# Designing a minibinder against a Streptomyces serine/threonine-protein kinase

Target sequence, possibly a single domain of the kinase: MRRSLGRYELTHELGRGGMGVVWAAHDRDHDREVAVKLLAPRGRGAELSTLERRFLREIRLTGRLRHSGVPAVHDHGNHEGELYLVMDLVPGRALDAVLKNDGPLGVEHAADVARRASEVLSYAHGQGVVHRDLKPSNLMMTPDGEIKVLDFAVAAAEPSA

Starting binder, 63 residues: MSPFEEIMERFRELFPDDDYPRAAALLYLFGYLARREPYAPFPGFVDDREEFLEFLEKFEEEF

The two are predicted to dock like this:
């Protein structure tokens, strides 16, 4: 039996990171597939409070971005004490998995991916958002060859302008 | 001219002078993806010419 977070029925795990676990899920109210990032507690007391603040910041910062290279945020909430963020389900593979299974990209392919990702980052910079933990696990390559940049709020912007 | 140097020439043509944050991110990602490992820590938001040139020097030493 699959776990639910309200209207979101979790179907399978997409990945794990420092702040939590990302699930593929079905949105029963809109009859669509989404990605749900669920905060996984790491640490105790003040460290947990810090992780919650970073997660809420990710929701706020990513929710401002409107770009084809950034998964759109649809919803967020708290279900029985667990914070969650709902966003576009991006098909394809994270580039850390590509590197692990297939080896390094050829020079021309790596340049093309880097160029496309840098365009997304330039857009985000213009919105006052800086990605501070950019790495291949935060880049998704779709079957169509598009690049999506994930987890902007983990790399929080400078606190003030 | 090596394939790396050809790509650097193209990157230079794509970036106006003062777009150091984008250029630094591009170089970091290119190096990481082409080598499977980071050659230096991600530089974050680089908006200074001297800081960018230091990062570029490290990149060129690795390639």
């Amino acid at each position: 039996m699959r776990r639910s977070l309200g209207r979101y029925e979790l179907t399978h795990e997409l990945g794990r990171g420092g702040m939590g676990v990302v699930w593929a899920a079905h949105d029963r109210d809109h009859d669509r597939e989404v990605a749900v990032k669920l905060l996984a507690p790491r640490g105790r007391g003040a460290e947990l409070s810090t992780l919650e603040r970073r997660f809420l910041r990710e929701i706020r910062l990513t929710g401002r971005l409107r770009h084809s290279g950034v998964p759109a945020v649809h919803d967020h909430g708290n279900h029985e004490g667990e914070l969650y963020l709902v966003m576009d389900l991006v098909p394809g593979r994270a580039l850390d998995a590509v590197l692990k299974n297939d080896g390094p990209l050829g020079v021309e392919h790596a340049a093309d991916v880097a160029r496309r990702a840098s365009e997304v980052l330039s857009y985000a910079h213009g919105q006052g958002v800086v990605h501070r933990d950019l790495k291949p696990s935060n880049l998704m390559m779709t079957p169509d060859g598009e690049i999506k940049v994930l987890d902007f709020a983990v790399a929080a912007a400078e606190p003030s302008a | 001219m090596s394939p790396f140097e050809e790509i650097m020439e193209r990157f230079r043509e794509l970036f106006p002078d003062d777009d150091y944050p984008r250029a630094a991110a591009l170089l970091y990602l290119f190096g990481y993806l082409a080598r499977r490992e980071p050659y230096a820590p991600f530089p974050g938001f680089v908006d200074d010419r001297e800081e960018f040139l230091e990062f570029l020097e490290k990149f060129e030493e690795e390639f």

The site on the target combined a hydrophobic stretch (Leu95, Leu105, Val107, Ala110, Ala111, Val113, Ala114), a more polar helical surface (Arg115, Ser118, Glu119, Ser122, His125) and a loop spanning Val130 to Pro136. The binder met it mainly with its second helix, assisted by its first helix and loops. Residues numbered 95 and above are the target's; lower numbers are the binder's.

Every structure and binding effect described here was computed, not measured. Each trial was built on, and compared with, the best design so far, called the incumbent.

## 1. I7L and Y32R

The binder's Ile7, in the first helix, packed on the target's Val107 and Ala111, while Tyr32, in the second, lay against Lys135 and Pro136. The variant ranked lower and was dropped. Leu7 only grazed Ala111, and Arg32 kept only Pro136. Thinner packing, or a positive charge placed near Lys135, may have been responsible.

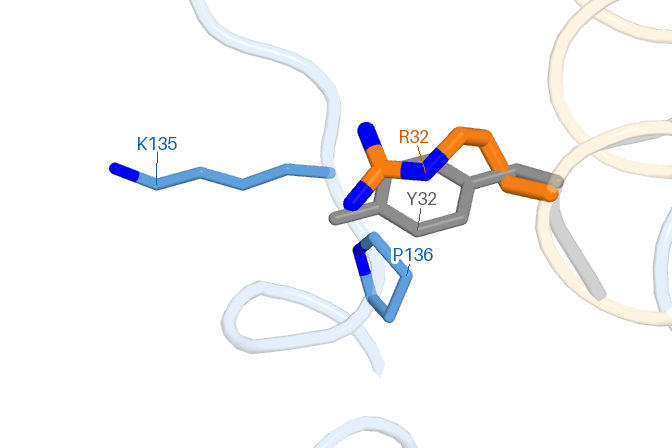
Y32R beside Lys135 and Pro136, with the old side chain gray, the new one orange and target residues blue. The close-ups each come from a single predicted structure, whose polar contacts are dashed; a bond that most other predictions lack is treated as absent in the text.

## 2. L14M and P21A

The binder's loop residue Leu14 rested on the target's Arg115, and Pro21, in the second helix, brushed His125. This pair was predicted to be deleterious, so the incumbent stayed. Met14 still reached Arg115, Ala21 had no steady partner, and the binder shifted on the target. Both new residues were more flexible, which might have loosened the pose.

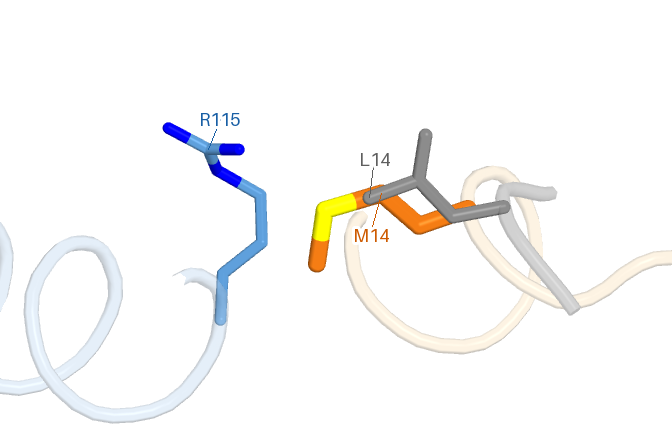
L14M beside the target's Arg115.

## 3. Y32L and R35Y

In the binder's second helix, Tyr32 covered Lys135 and Pro136, and Arg35 only skimmed Pro104. The substitutions were predicted to be neutral and were not retained. Leu32 packed on Leu99 and Pro136, while Tyr35 found no lasting contact. Leu33 also gained Leu99, but Ile7 lost its packing and Arg22 no longer packed on Glu119. The gains and losses plausibly cancelled.

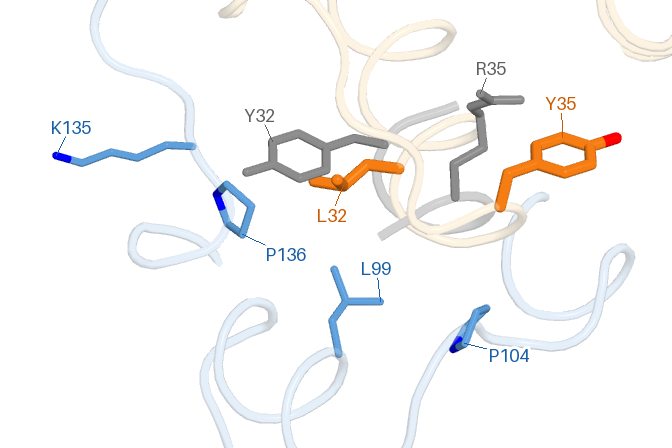
Y32L and R35Y with the target's Leu99, Pro104, Lys135 and Pro136.

## 4. A25R and F45Y

Ala25, in the binder's second helix, lightly touched the target's Leu121, and the loop residue Phe45 packed on His125 and Val130. The variant ranked far worse and was discarded. It could not be placed reliably on the target. Arginine may have been too large for alanine's space, or the tyrosine hydroxyl may have lacked a partner.

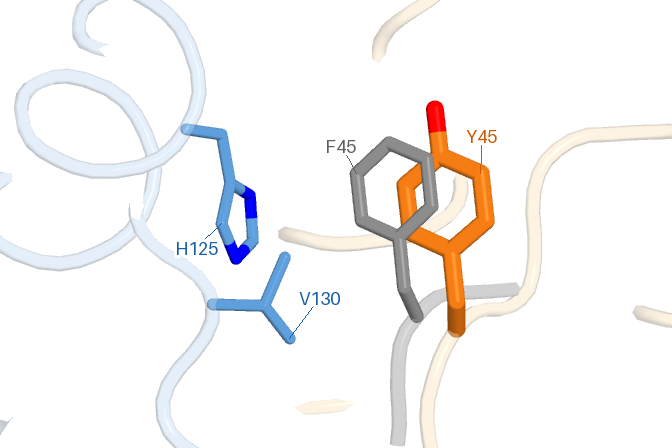
F45Y overlaid on the earlier pose, with the target's His125 and Val130.

## 5. I7L and L29I

The binder's Ile7 contacted Val107 and Ala111, while Leu29, midway along the second helix, sat among Ala114, Leu134 and Leu139. The pair was expected to reduce affinity sharply and was rejected. No dependable pose emerged. I7L had accompanied a smaller setback in trial 1, so suspicion fell on Ile29, whose branch near the backbone might fit this hydrophobic pocket poorly, although the partner substitutions differed.

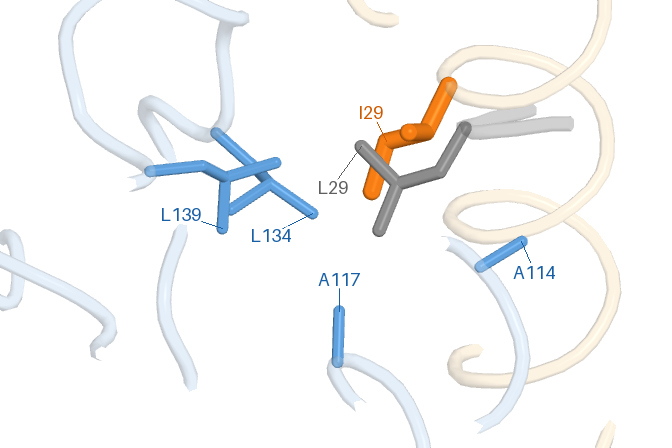
L29I among the target's Ala114, Ala117, Leu134 and Leu139.

## 6. F15S and D19R

Both positions lay in a binder loop: Phe15 had no regular target contact, and Asp19 just reached Ser122. The result was far inferior by the score, leaving the incumbent in place. Its position on the target was uncertain, and the sparse original contacts did not explain the loss. Removing an aromatic ring and reversing a charge could have disturbed the binder's own fold.

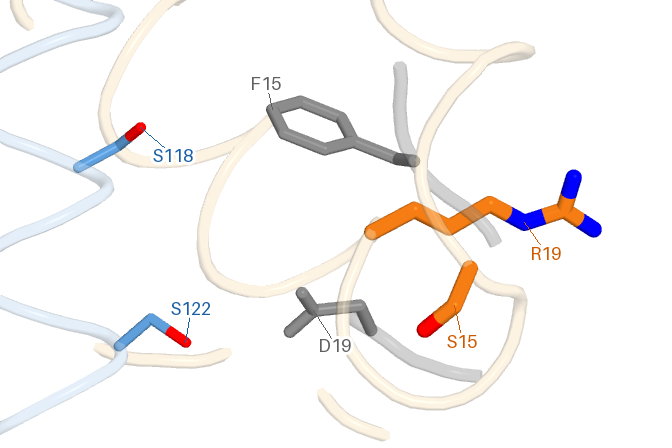
D19R and F15S overlaid on the earlier pose, with the target's Ser118 and Ser122.

## 7. P21V and R22M

The binder's Pro21 brushed His125. Its neighbour Arg22 hydrogen-bonded to Ser118, formed a salt bridge with Glu119, and packed on both and on Ser122. The design ranked much lower and was set aside. The model gave no trustworthy arrangement of the complex. Methionine lacks arginine's charge and hydrogen-bond donors, a likely handicap on this polar patch, though replacing proline may also have mattered.

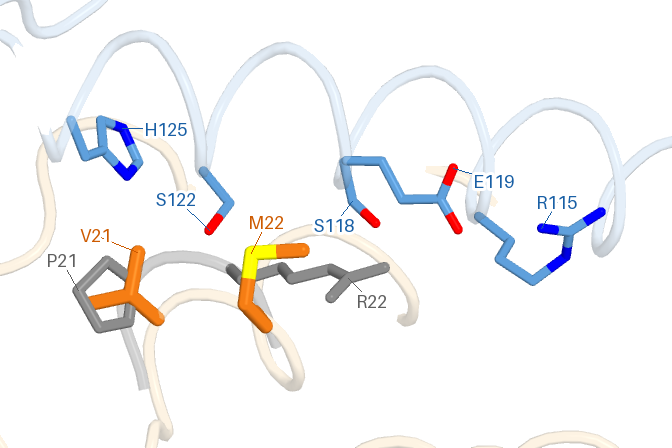
R22M and P21V overlaid on the earlier pose, with the target's Arg115, Ser118, Glu119, Ser122 and His125.

## 8. F11Y and A34G

The binder's loop residue Phe11 packed on Ala111, and Ala34, in the second helix, made glancing contact with Pro104, Leu105 and Ala110. These substitutions were predicted to be strongly deleterious and went no further. The docking became unreliable. Glycine tends to destabilize helices and offers no side chain to a hydrophobic surface, but the added hydroxyl at position 11 could not be excluded as a cause.

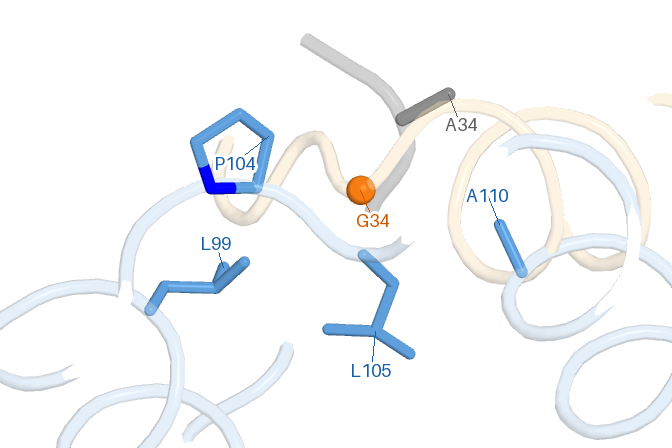
A34G overlaid on the earlier pose, with the target's Leu99, Pro104, Leu105 and Ala110.

## 9. F15V and R22I

The binder's Phe15 had no steady partner on the target, whereas Arg22 engaged Ser118, Glu119 and Ser122. The variant ranked worse, and the incumbent stood. Val15 remained out of contact, and Ile22 packed on Leu121 and His125 instead. Asp19 gained a hydrogen bond to His125 and Phe45 reached Arg132, but Ile7, Phe11 and Leu26 each lost packing. Together with trial 7, this suggested that hydrophobic side chains replaced arginine's polar interactions poorly.

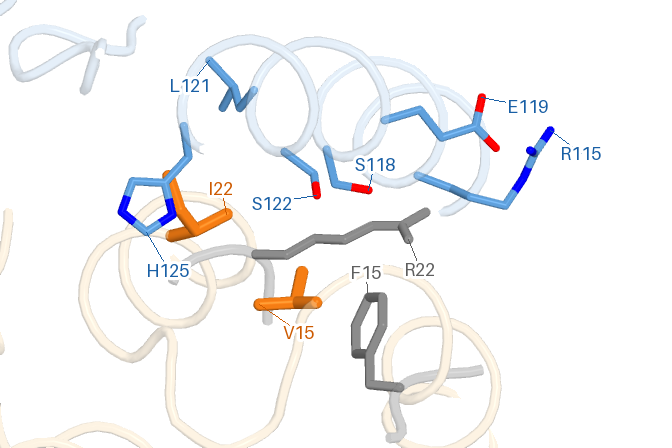
R22I and F15V with the target's Arg115, Ser118, Glu119, Leu121, Ser122 and His125.

## 10. F11L and F15Y

Of these binder loop phenylalanines, Phe11 touched Ala111 and Phe15 made no consistent target contact. The pair was expected to reduce affinity and was not kept. Neither new side chain engaged the target steadily. Arg10 switched its salt bridge from Glu108 to Glu119, Pro3 gained Glu108 and Leu33 gained Leu99, while Ile7 left Val107 and Leu26 left Arg115. This mixed exchange offered no clear explanation.

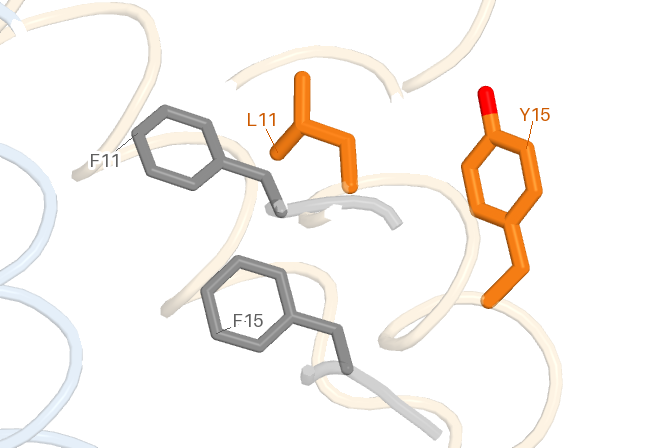
F11L and F15Y, with the old binder overlaid on the new pose and no target residue near enough to draw.

## 11. F11P and Y32W

The binder's Phe11 lay on Ala111, and Tyr32 on Lys135 and Pro136. The variant ranked higher and became the incumbent, carrying both substitutions forward.

Trp32 kept the same partners, and its broader ring may have covered the lysine chain and proline ring more fully. Pro11 had no steady target contact but may have repositioned the first helix: Ser2 now hydrogen-bonded to Glu108, and Pro3 packed on Ala111 and Asp112. Meanwhile the Arg10 salt bridge to Glu108 disappeared, as did the packing of Ile7 on Val107 and Leu26 on Ser118. Neither substitution could be credited alone.

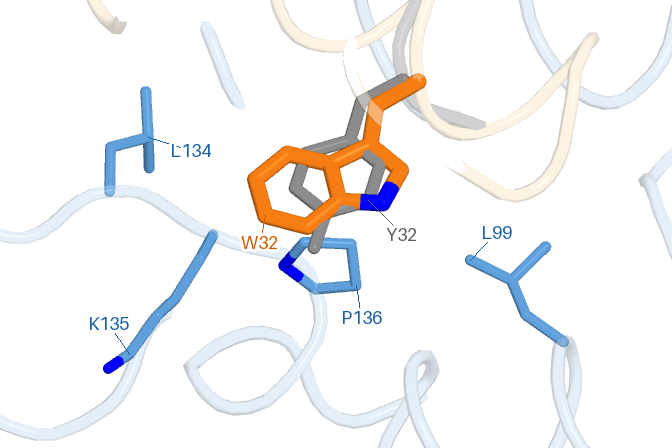
Y32W with the target's Leu99, Leu134, Lys135 and Pro136.

## 12. E6R and F45L

In the new incumbent, Glu6 of the first helix formed a salt bridge with the target's Arg115, and Phe45 packed on His125 and Val130. The variant ranked far lower and was abandoned. Neither replacement held a target contact, and the pose moved. Pro21 gained His125 and Leu26 regained Ser118, but Ser2 and Pro3 lost their recently acquired contacts. Arg6 may have been repelled by Arg115, and leucine may have been too small to replace the ring.

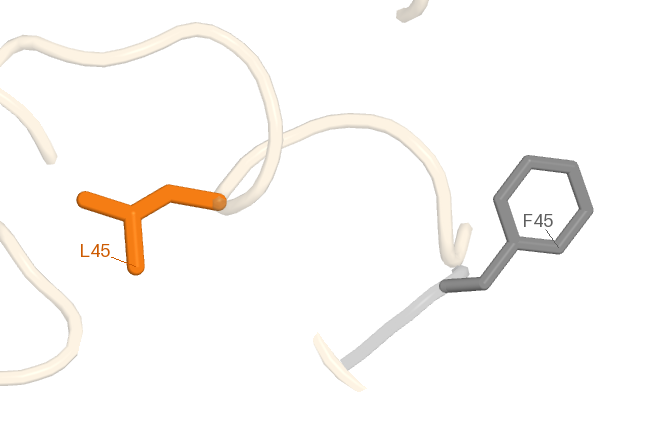
F45L, with the old binder overlaid on the new pose and no target residue within drawing range.

## 13. P21A and A34Q

In the binder's second helix, Pro21 grazed His125, and Ala34 lightly touched Pro104, Leu105, Val107 and Ala110. A large reduction in affinity was predicted, so the incumbent remained. No credible pose was found. Glutamine's polar amide may have suited the hydrophobic surroundings poorly, although P21A had also been part of a losing pair in trial 2.

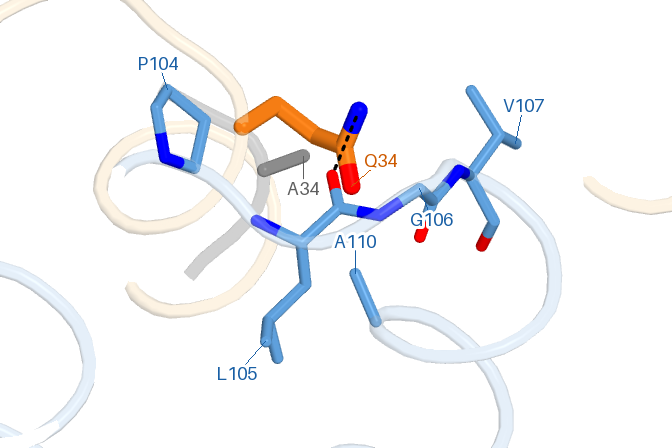
A34Q with the target's Pro104, Leu105, Gly106, Val107 and Ala110.

## 14. F4L and R36M

Phe4, in the binder's first helix, packed on Val107 and Glu108, and the loop residue Arg36 on Pro104. The design was inferior by the score and was not adopted. Both replacements touched more of the target, Leu4 adding Ala111 and Met36 adding Leu99 and Gly103, and Leu26 recovered Ser118. However, Ser2 lost its hydrogen bond, Arg22 its packing on Glu119, and Leu33 its contact with Leu99. Those losses may have outweighed the gains.

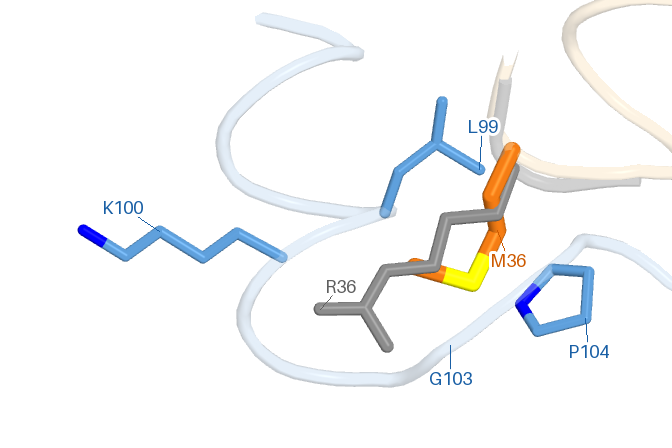
R36M with the target's Leu99, Lys100, Gly103 and Pro104.

## 15. L33I and A34I

The binder's Leu33 nestled among Leu95, Leu99, Leu105, Ala110, Val113 and Pro136, with a backbone hydrogen bond to Leu105. Ala34 only skimmed the adjacent surface. The pair was predicted to be beneficial, and both substitutions passed into a new incumbent.

Ile33 retained Leu95, Leu105, Ala110 and Val113 but lost the other contacts, including the hydrogen bond. Ile34 packed on Val107 and Ala110, while Phe30 left Val107 and Pro3 left Asp112 and Arg115. A larger hydrophobic side chain at 34 plausibly filled space that glycine would leave empty and glutamine would make polar, though its contribution was not isolated.

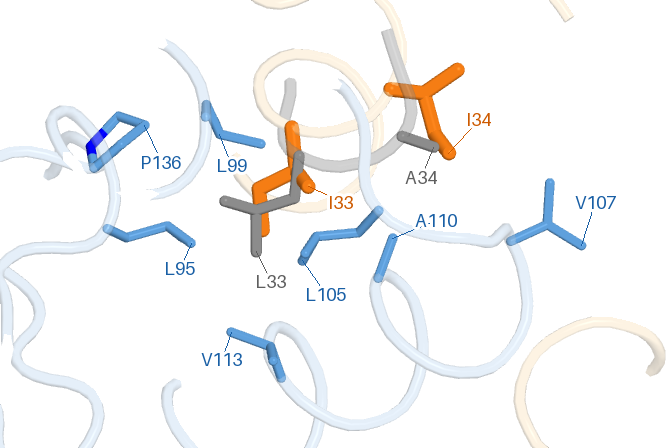
L33I and A34I with the target's Leu95, Leu99, Leu105, Val107, Ala110, Val113 and Pro136.

## 16. E6K and I33L

The binder's Glu6 by now had no steady target contact, and Ile33 packed on Leu95, Leu105, Ala110 and Val113. The variant ranked worse, and the incumbent was retained. Lys6 found no partner. Leu33 recovered Leu99 and the backbone hydrogen bond, Phe30 regained Val107, and Arg22 moved away from the like-charged Arg115. Yet Ile34 lost Ala110, and Ser2 lost its bond to Glu108. Isoleucine at 33 may have seated its neighbour better, or a positive charge at 6 may have been unfavorable, as suspected in trial 12.

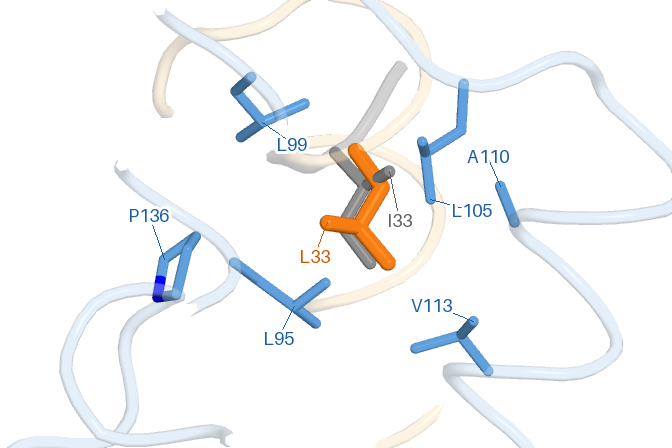
I33L with the target's Leu95, Leu99, Leu105, Ala110, Val113 and Pro136.

## The best design and what the target wants

The best design came from trial 15 and carried F11P, Y32W, L33I and A34I. It ranked far better than the start, and its interface was predicted with confidence.

Final sequence: MSPFEEIMERPRELFPDDDYPRAAALLYLFGWIIRREPYAPFPGFVDDREEFLEFLEKFEEEF

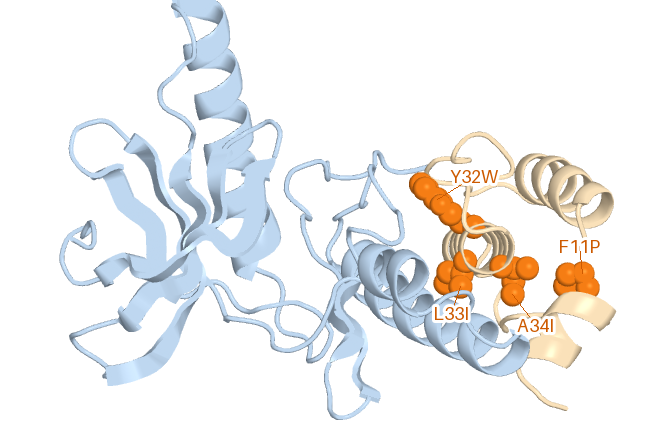
The final complex, with the target pale blue, the binder pale orange and side chains changed from the start as orange spheres.

The predictions favored a hydrophobic face on the binder's second helix: Leu26 on Ala114 and Arg115, Leu29 among Ala114, Leu134 and Leu139, Phe30 on Ala110 and Ala111, and isoleucines at 33 and 34 over the patch around Ala110. A large aromatic side chain at 32 suited Lys135 and Pro136, although leucine appeared tolerable.

Around this core, they favored Arg22 against Ser118, Glu119 and Ser122, despite nearby Arg115, and phenylalanine at 45 on His125 and Val130. Phe42 rested on Arg132 and Leu134, and Arg36 on Leu99 and Pro104. Phe4 and Ile7 covered Val107 and Ala111 respectively, while Ser2 and Asp19 hydrogen-bonded to Glu108 and Ser122. Proline at 11 belonged to the best design without steadily touching the target.

The predictions argued against hydrophobic replacements for Arg22, positive charge at 6, arginine at 25 or 32, isoleucine at 29, glycine or glutamine at 34, and replacing Ile7, Phe15, Pro21 or Phe45 with the residues tried. Because every trial paired substitutions, each of these preferences remained an inference.